The starting design is an antibody Fv, made of a VH and a VL chain, modelled against phage FluMu protein gp41 from Burkholderiales.

Starting design: VH: QVQLQQSGPRLVRPSQTLSLTCAISGDSISSSIPELSWIRQSPSRGLEWLGRTYSDPSVPNKYAVSVESRITVNPDTSRNQFTLQLNSVTPEDTALYYCARIDHDLDDGRLNFYWGQGTLVTVSS VL: QSALTQPASVSGSPGQSITISCTGTSSDFENSKRWHWYQQHPDKAPKVLLYEVSKRASGVSSRFSGSKSGNTASLTISGLQAEDQADYHCQSTDRDSRAVFGGGTKLTVL

Target: MPNFVGKFKKGMKIGKEVHMDYELREMTTEDMLEAEVEAPLSTPMNYKAAVAARQLVRVGSYEGPFTTGMVRKLHPVDFNELTMVGLDEVAKLGEDSSPSVETD

Structure prediction before any mutation:
């Protein structure tokens, strides 16, 4: 699967600048298990942050490393969208006979 | 000015654990998420990247496939250093070992590279 | 054998330009921007020349330039000088975030 490329609405601060473009790779089982060690599933928002940090490939021209702390500092609208994109990639794998719908 | 100073044994017996330390001066190991790595060099294999760690536990360590079952790299923020442990060594682990650090200036995208002086380790009976 | 292939040796005369190639043996390096080049003189630690394909490290002469096409990075040294005689190493990062060095290239200035 190709990586997902999207845009934040409020952006992530890298150094002194805020960047809007981001790229996520497909979630792996290793991401899920490593995130669970960092943040138990009993704290589902923290778990989502840890998974998203592992999936981030790029924000603007910055290519990592990405920490859970960087994801925790996102505006809630961006946090919710970022973590939802990751879940949608897993859901799409479960629906492999369904055509994808292009969105803006 | 950031400097990396290595220490550790020059001779290790087969089947033992090779332990090396890289002490950092001039900046903190925990500032700006530096990439901290170990590299070795031998006549037969050239330069060989072994693994790297960051000072942030949310970023997993990575190791070369060839040694990943035997290697551990750990930061030690209290001593401003990081270590290499390579278990069950054989004579094929004889090499010149380097520690390295890469800093990323987040504002201009520039990388700054620092190398230790090198430690020649011989694995022999 | 390394997953990055460099020529074992190259040679050139003072004033000439030479190019050293570094090619991944698989597509794992095709999308990496983390291609670095190091110069190493005898009995010295490697010194970074170029990082992220084409960015020169501080103090490195503009005679050193770099490029990348797909799975192959290139280091070009123009205006060869005697002090350029050294070993040259490329490094890249695969898609599992593991760094890999090439086998190294010995440059002889004749």
């Amino acid at each position: 699967m190709p990586n997902f490329v999207g845009k934040f609405k409020k952006g992530m601060k890298i150094g002194k600048e805020v960047h809007m473009d981001y790229e996520l790779r497909e979630m792996t089982t290793e991401d899920m298990l490593e995130a669970e060690v960092e943040a138990p599933l009993s704290t589902p928002m923290n778990y989502k942050a840890a998974v998203a940090a592992r999936q981030l490939v790029r924000v603007g021209s910055y290519e990592g490393p990405f920490t859970t702390g960087m994801v925790r500092k996102l505006h809630p609208v961006d946090f919710n969208e970022l973590t939802m994109v990751g879940l949608d990639e897993v859901a799409k794998l479960g629906e492999d006979s369904s055509p994808s719908v292009e969105t803006d | 000015q950031v400097q990396l100073q290595q220490s550790g044994p020059r001779l290790v017996r087969p089947s033992q654990t090779l332990s090396l330390t890289c002490a950092i001066s001039g900046d903190s190991i925990s500032s700006s998420i530096p990439e901290l790595s170990w590299i070795r060099q031998s006549p037969s294999r050239g330069l060989e990247w072994l693994g790297r760690t960051y000072s942030d536990p949310s970023v997993p360590n990575k190791y070369a496939v060839s040694v990943e079952s035997r290697i551990t790299v750990n930061p030690d923020t209290s001593r401003n250093q990081f270590t290499l442990q390579l278990n069950s060594v054989t004579p094929e682990d004889t090499a010149l070992y380097y520690c390295a650090r890469i800093d990323h200036d987040l504002d201009d995208g520039r990388l700054n590279f620092y190398w230790g002086q090198g430690t020649l380790v011989t694995v022999s009976s | 054998q390394s997953a990055l292939t460099q020529p074992a040796s190259v040679s050139g005369s003072p004033g000439q330009s030479i190019t050293i190639s570094c090619t991944g043996t698989s597509s794992d390096f095709e999308n990496s921007k983390r291609w670095h080049w190091y110069q190493q003189h005898p009995d010295k630690a490697p010194k970074v020349l170029l990082y992220e394909v084409s960015k020169r490290a501080s103090g490195v002469s503009s005679r050193f330039s770099g490029s990348k096409s797909g799975n192959t990075a290139s280091l070009t040294i123009s205006g060869l000088q005697a002090e350029d005689q050294a070993d040259y190493h490329c490094q890249s990062t695969d898609r599992d975030s593991r760094a890999v060095f090439g086998g190294g290239t010995k440059l002889t200035v004749l």

Residues are numbered sequentially along each chain. In CDR-H2, VH Tyr54 and Val59 rest on target Pro65, VH Asp56 meets target Thr67, and VH Ser58 hydrogen-bonds to the backbone of target Thr68. CDR-H3 covers target Ile14, Gly15, Lys16 and Tyr62, while VL Lys33 and Arg34 in CDR-L1 engage target Glu63.

All structures and outcomes here come from computed predictions, not from measurements. Each mutant is made from, and compared with, the best design so far, called the reference.

## Mutant 1

What happens on changing VH tyrosine 54 to valine, VH aspartate 108 to glutamate and VL lysine 33 to asparagine?

Predicted binding is improved, and this becomes the reference. VH Val54 keeps the contact with target Pro65, and VH Glu108 just reaches target Lys16. VL Asn33 trades a salt bridge to target Glu63 for a hydrogen bond from its own backbone. No single change can be credited.

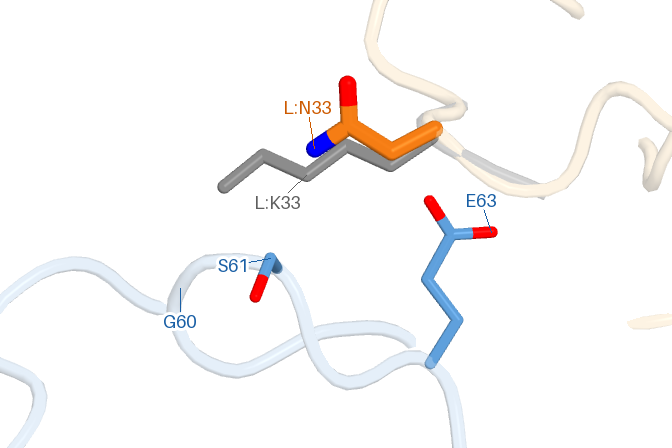
VL lysine 33 (gray, overlaid on the new pose) to asparagine (orange), with target Gly60, Ser61 and Glu63 (blue). Dashes in these pictures mark polar contacts in a single prediction; the description keeps to bonds found in a majority of the models.

## Mutant 2

How does VH serine 58 to aspartate fare?

It ranks far lower. Serine hydrogen-bonds to the backbone of target Thr68, whereas the mutant cannot be placed reliably. Aspartate may suffer from losing the hydroxyl and bringing negative charge near target Glu38.

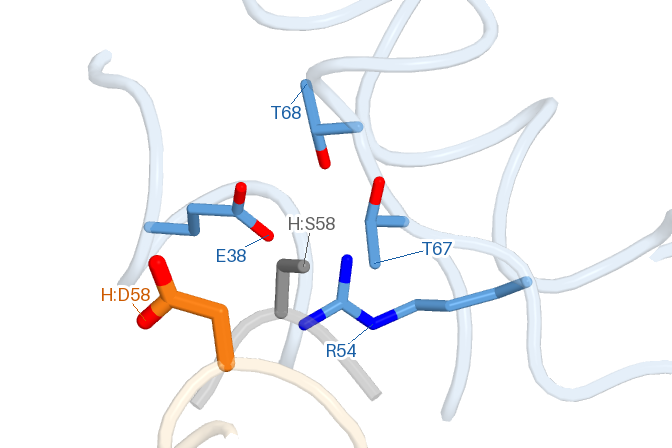
VH serine 58 to aspartate, with target Glu38, Arg54 and Thr68.

## Mutant 3

What follows from VH valine 59 to leucine, VH histidine 104 to isoleucine and VL arginine 95 to serine?

Predicted binding is greatly reduced. In the reference, both VH residues touch target Pro65, and VL Arg95 bonds to the target's N-terminal segment. The mutant has no dependable pose, so contacts cannot single out a cause.

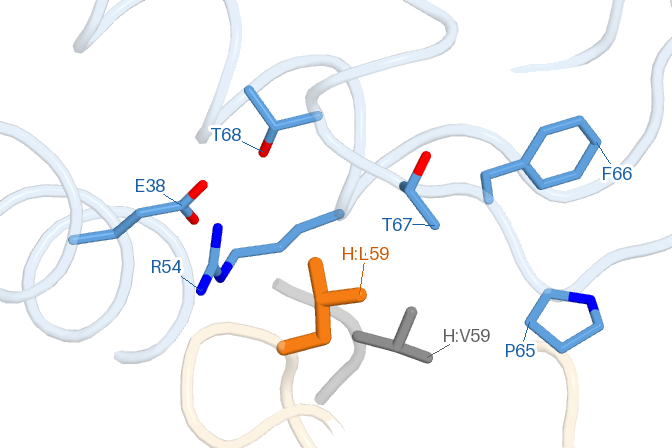
VH valine 59 to leucine, overlaid on the reference pose, with target Pro65 and Thr67.

## Mutant 4

What does VH serine 58 to threonine do?

Predicted binding is essentially unchanged, so serine stays. Threonine keeps the hydroxyl and the bond to the backbone of target Thr68. Its added packing against target Glu38 and Thr68 brings no clear gain.

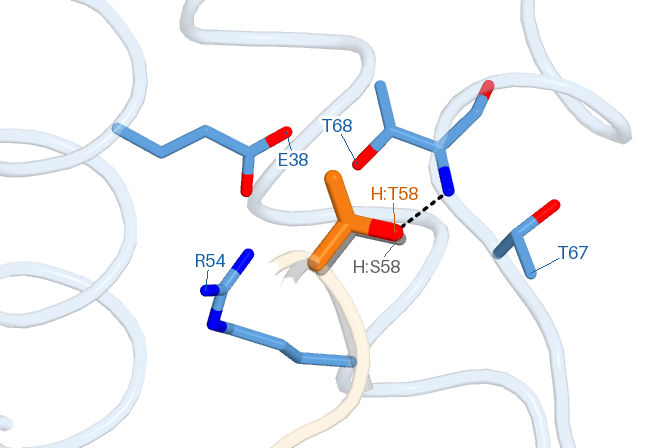
VH serine 58 to threonine, with target Glu38 and Thr68.

## Mutant 5

Where does VL asparagine 31 to serine rank?

It ranks about level with the reference and is not kept. Asparagine only grazes target Val5, Glu23, Arg58 and Glu63, and serine grazes only the last, so little seems to be at stake.

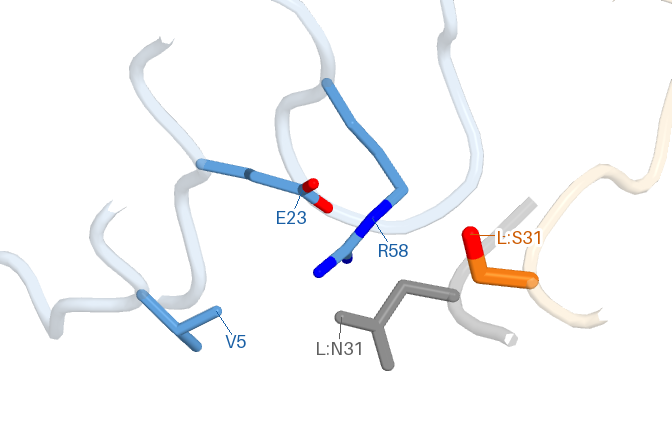
VL asparagine 31 to serine, with target Val5, Glu23 and Arg58.

## Mutant 6

What is the effect of VH leucine 106 to glutamate?

It is predicted to weaken binding greatly. This CDR-H3 leucine lies against target Ile14 and Tyr62, while glutamate meets target Gly15 instead, and neighbouring loop contacts disappear. A charged group probably suits this nonpolar patch poorly.

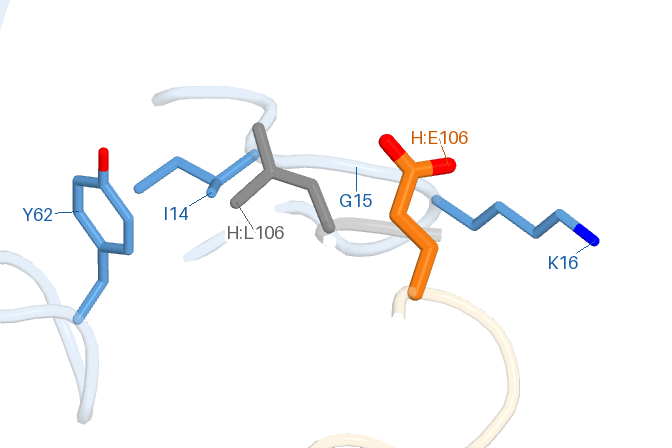
VH leucine 106 to glutamate, with target Ile14, Gly15 and Tyr62.

## Mutant 7

How does VH valine 59 to lysine compare with the reference?

It ranks far lower. Valine sits against target Pro65 and Thr67, and no reliable pose emerges with lysine. A long, charged side chain plausibly fits badly where a compact, nonpolar one packs.

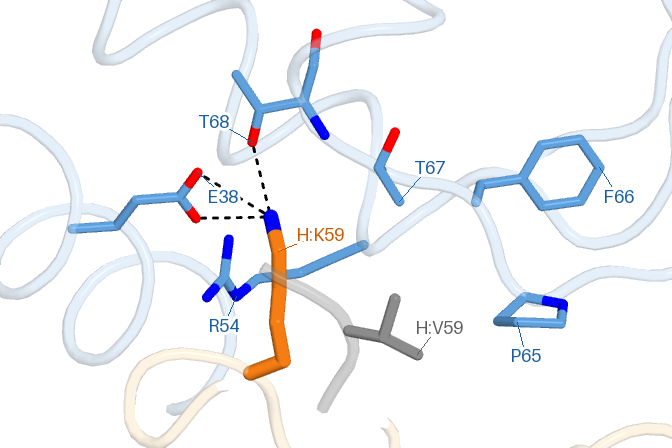
VH valine 59 to lysine, with target Arg54, Pro65 and Thr67.

## Mutant 8

What does VH histidine 104 to isoleucine do alone?

Predicted binding is reduced. Isoleucine keeps the contact with target Pro65 but loses target Tyr62, which may prefer histidine's flat ring. VH Leu106 also shifts off target Ile14. The drop is smaller than in mutant 3, suggesting that the other changes there added to the cost.

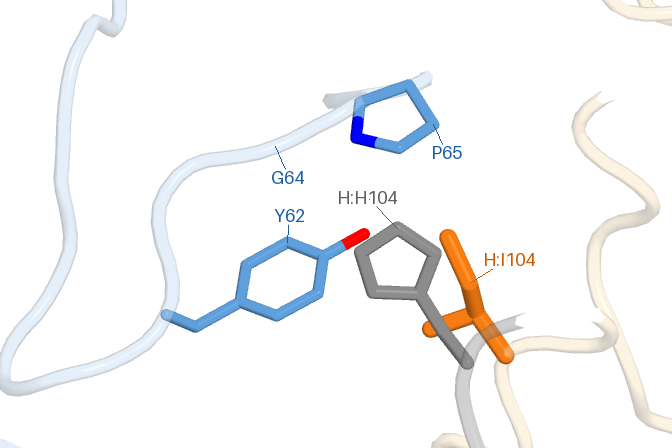
VH histidine 104 to isoleucine, with target Tyr62, Gly64 and Pro65.

## Mutant 9

What comes of VL serine 97 to arginine?

The mutant ranks higher and becomes the reference. This CDR-L3 serine only brushes target Val57, whereas arginine reaches target Glu63, forming a salt bridge and a hydrogen bond to its backbone. These apparently outweigh a lost bond between VL Arg95 and target Met1.

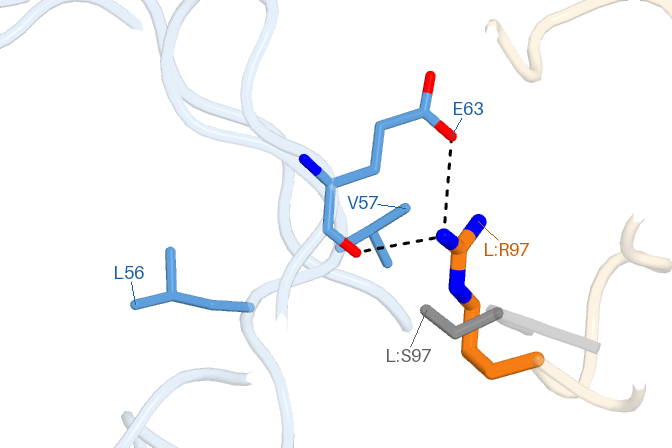
VL serine 97 to arginine, with target Leu56, Val57 and Glu63.

## Mutant 10

How does VH proline 34 to isoleucine fare?

It is predicted to strengthen binding and is carried forward. Neither residue makes steady contact with the target, so contacts do not explain the gain. Replacing a rigid proline might let CDR-H1 settle differently.

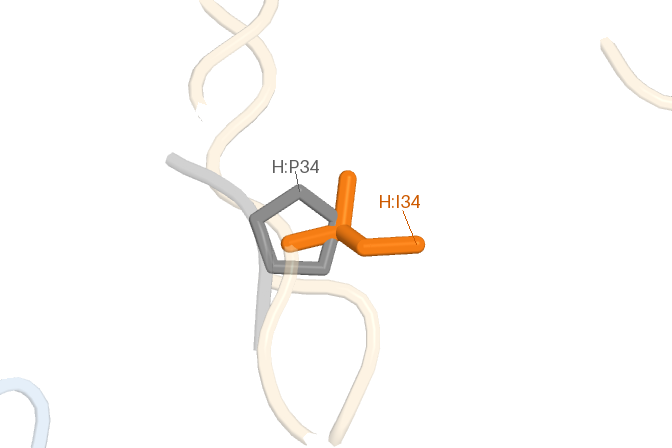
VH proline 34 to isoleucine, with no target residue near enough to draw.

## Mutant 11

What happens with VH serine 58 to glutamine?

Predicted binding falls sharply. Glutamine hydrogen-bonds to target Glu38 but gives up both the bond and the packing with target Thr68. Since it is neutral, its length is a likely problem.

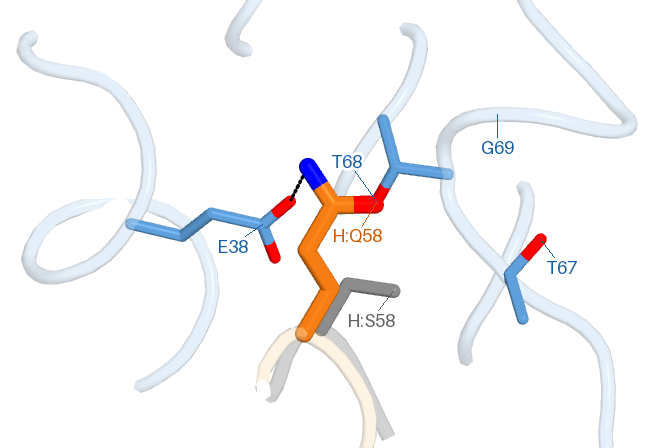
VH serine 58 to glutamine, with target Glu38, Thr68 and Gly69.

## Mutant 12

What is the effect of VH arginine 52 to lysine?

Predicted binding stays about the same, and arginine is retained. Neither side chain touches the target consistently, and both are positive, which may explain the tolerance.

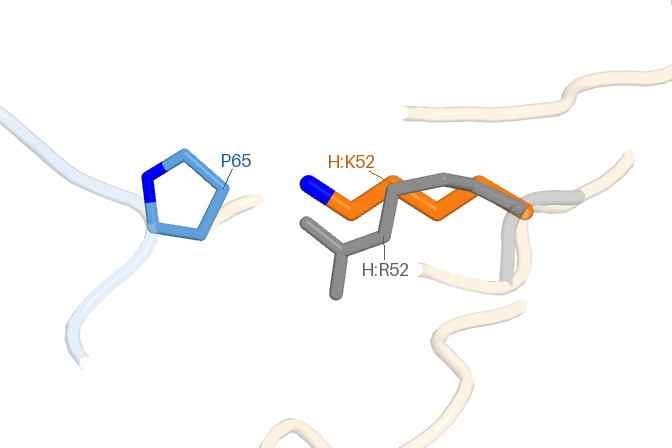
VH arginine 52 to lysine, with target Pro65.

## Mutant 13

Where does VH serine 58 to glutamate rank?

It ranks far below the reference. Glutamate still bonds to the backbone of target Thr68, and adds a bond to target Gly69 and a salt bridge to target Arg72. However, it lies close to the negative target Glu38. Repulsion and bulk probably outweigh the gains, and the variants at this position together point to a small, neutral hydroxyl side chain.

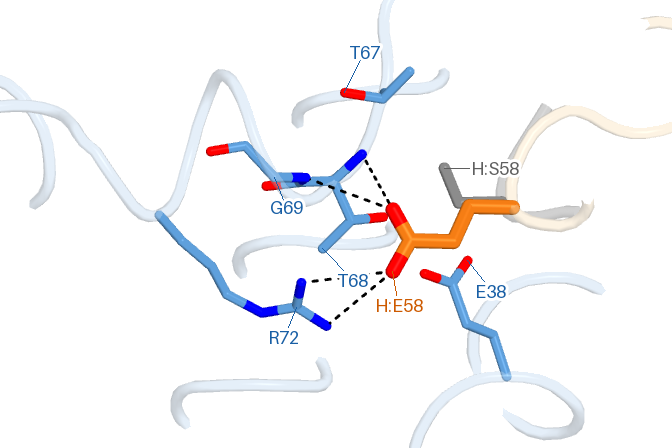
VH serine 58 to glutamate, with target Glu38, Thr68, Gly69 and Arg72.

## Mutant 14

What results from VH aspartate 107 to asparagine, VL serine 32 to aspartate and VL arginine 97 to tryptophan?

Predicted binding is greatly reduced. VH Asn107 loosens the contact with target Lys16, and VL Asp32 replaces a hydrogen bond to target Glu63 with a nearby like charge. VL Trp97 loses arginine's bonds to the backbone of target Leu56, Val57 and Glu63. Each could contribute, but their shares are unknown.

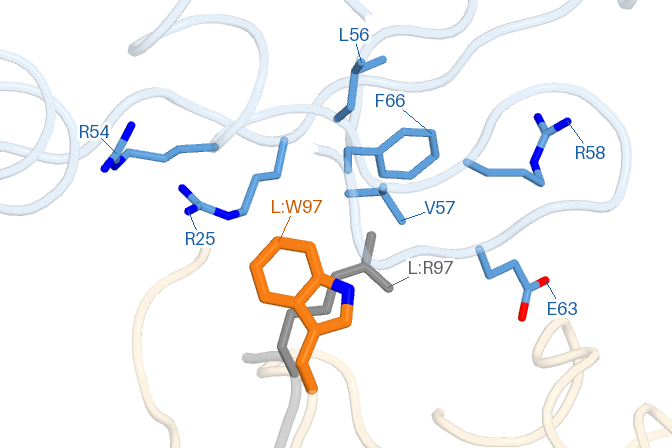
VL arginine 97 to tryptophan, with target Leu56, Val57 and Glu63.

## Mutant 15

How do VH glutamate 35 to tyrosine, VH leucine 106 to histidine and VH aspartate 107 to arginine fare together?

The mutant ranks far lower. The original residues touch target Pro65, the Ile14 and Tyr62 patch, and Lys16, respectively, and the new complex cannot be modelled with confidence. Added polarity on the patch or positive charge beside the lysine could be responsible, but no change is isolated.

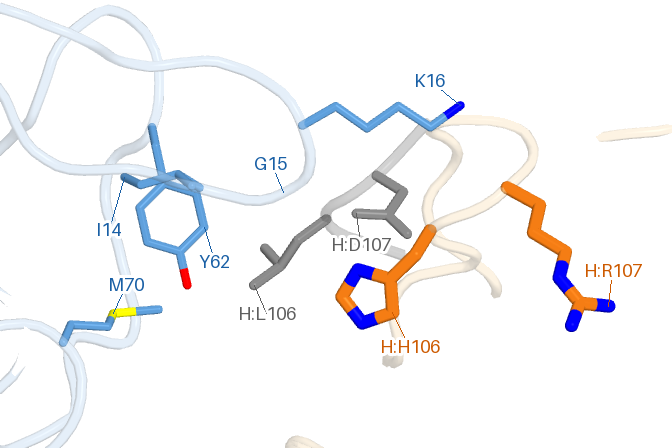
VH leucine 106 to histidine and aspartate 107 to arginine, overlaid on the reference pose, with target Ile14, Lys16 and Tyr62.

## Mutant 16

What does VH leucine 106 to glutamate do now that the reference carries VL Arg97 and VH Ile34?

It is predicted to weaken binding, though less severely than in mutant 6. Packing on target Ile14 and Tyr62 gives way to glancing contact with target Gly15 and Lys16, and VH Glu108 loses its salt bridge to that lysine. Both backgrounds suggest a preference for nonpolar packing here.

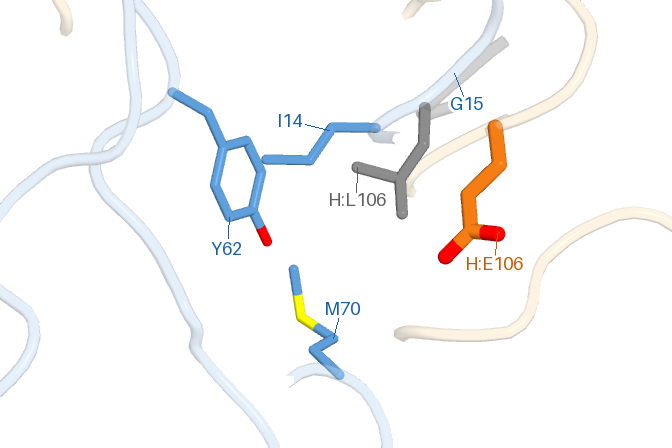
VH leucine 106 to glutamate, with target Ile14, Gly15, Tyr62 and Met70.

## The final design

Mutant 10 is the best overall and ranks far higher than the start, with a confidently predicted interface. It carries VH Ile34, Val54 and Glu108, and VL Asn33 and Arg97.

Final design: VH: QVQLQQSGPRLVRPSQTLSLTCAISGDSISSSIIELSWIRQSPSRGLEWLGRTVSDPSVPNKYAVSVESRITVNPDTSRNQFTLQLNSVTPEDTALYYCARIDHDLDEGRLNFYWGQGTLVTVSS VL: QSALTQPASVSGSPGQSITISCTGTSSDFENSNRWHWYQQHPDKAPKVLLYEVSKRASGVSSRFSGSKSGNTASLTISGLQAEDQADYHCQSTDRDRRAVFGGGTKLTVL

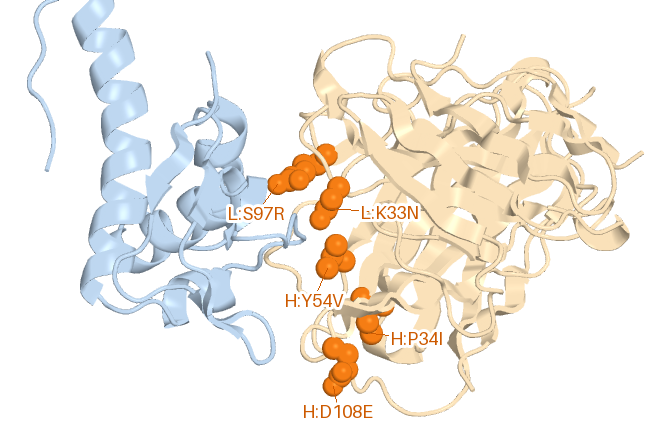
The final complex, with the target pale blue, the binder pale orange and side chains that differ from the start as orange spheres.

## What this target wants

The predictions favor close packing at two places. Target Pro65 is surrounded by VH Ile33, Glu35, Val54, Val59 and His104, with valine preferred over lysine at VH 59 and histidine over isoleucine at VH 104. Target Ile14 and Tyr62 favor a nonpolar partner, leucine at VH 106.

Around this packing, they favor well-matched polar groups: serine or threonine at VH 58 for the backbone of target Thr68, and arginine at VL 97 for the backbone of target Leu56, Val57 and Glu63. The best design also places neutral VL Ser32 and Asn33 beside target Glu63, and acidic VH Asp107 and Glu108 beside target Lys16, although none of these is tested alone.

The predictions disfavor long or acidic side chains at VH 58, lysine at VH 59 and glutamate at VH 106. Extra hydrogen bonds or salt bridges are not expected to strengthen binding when the side chain that makes them fits its surroundings poorly.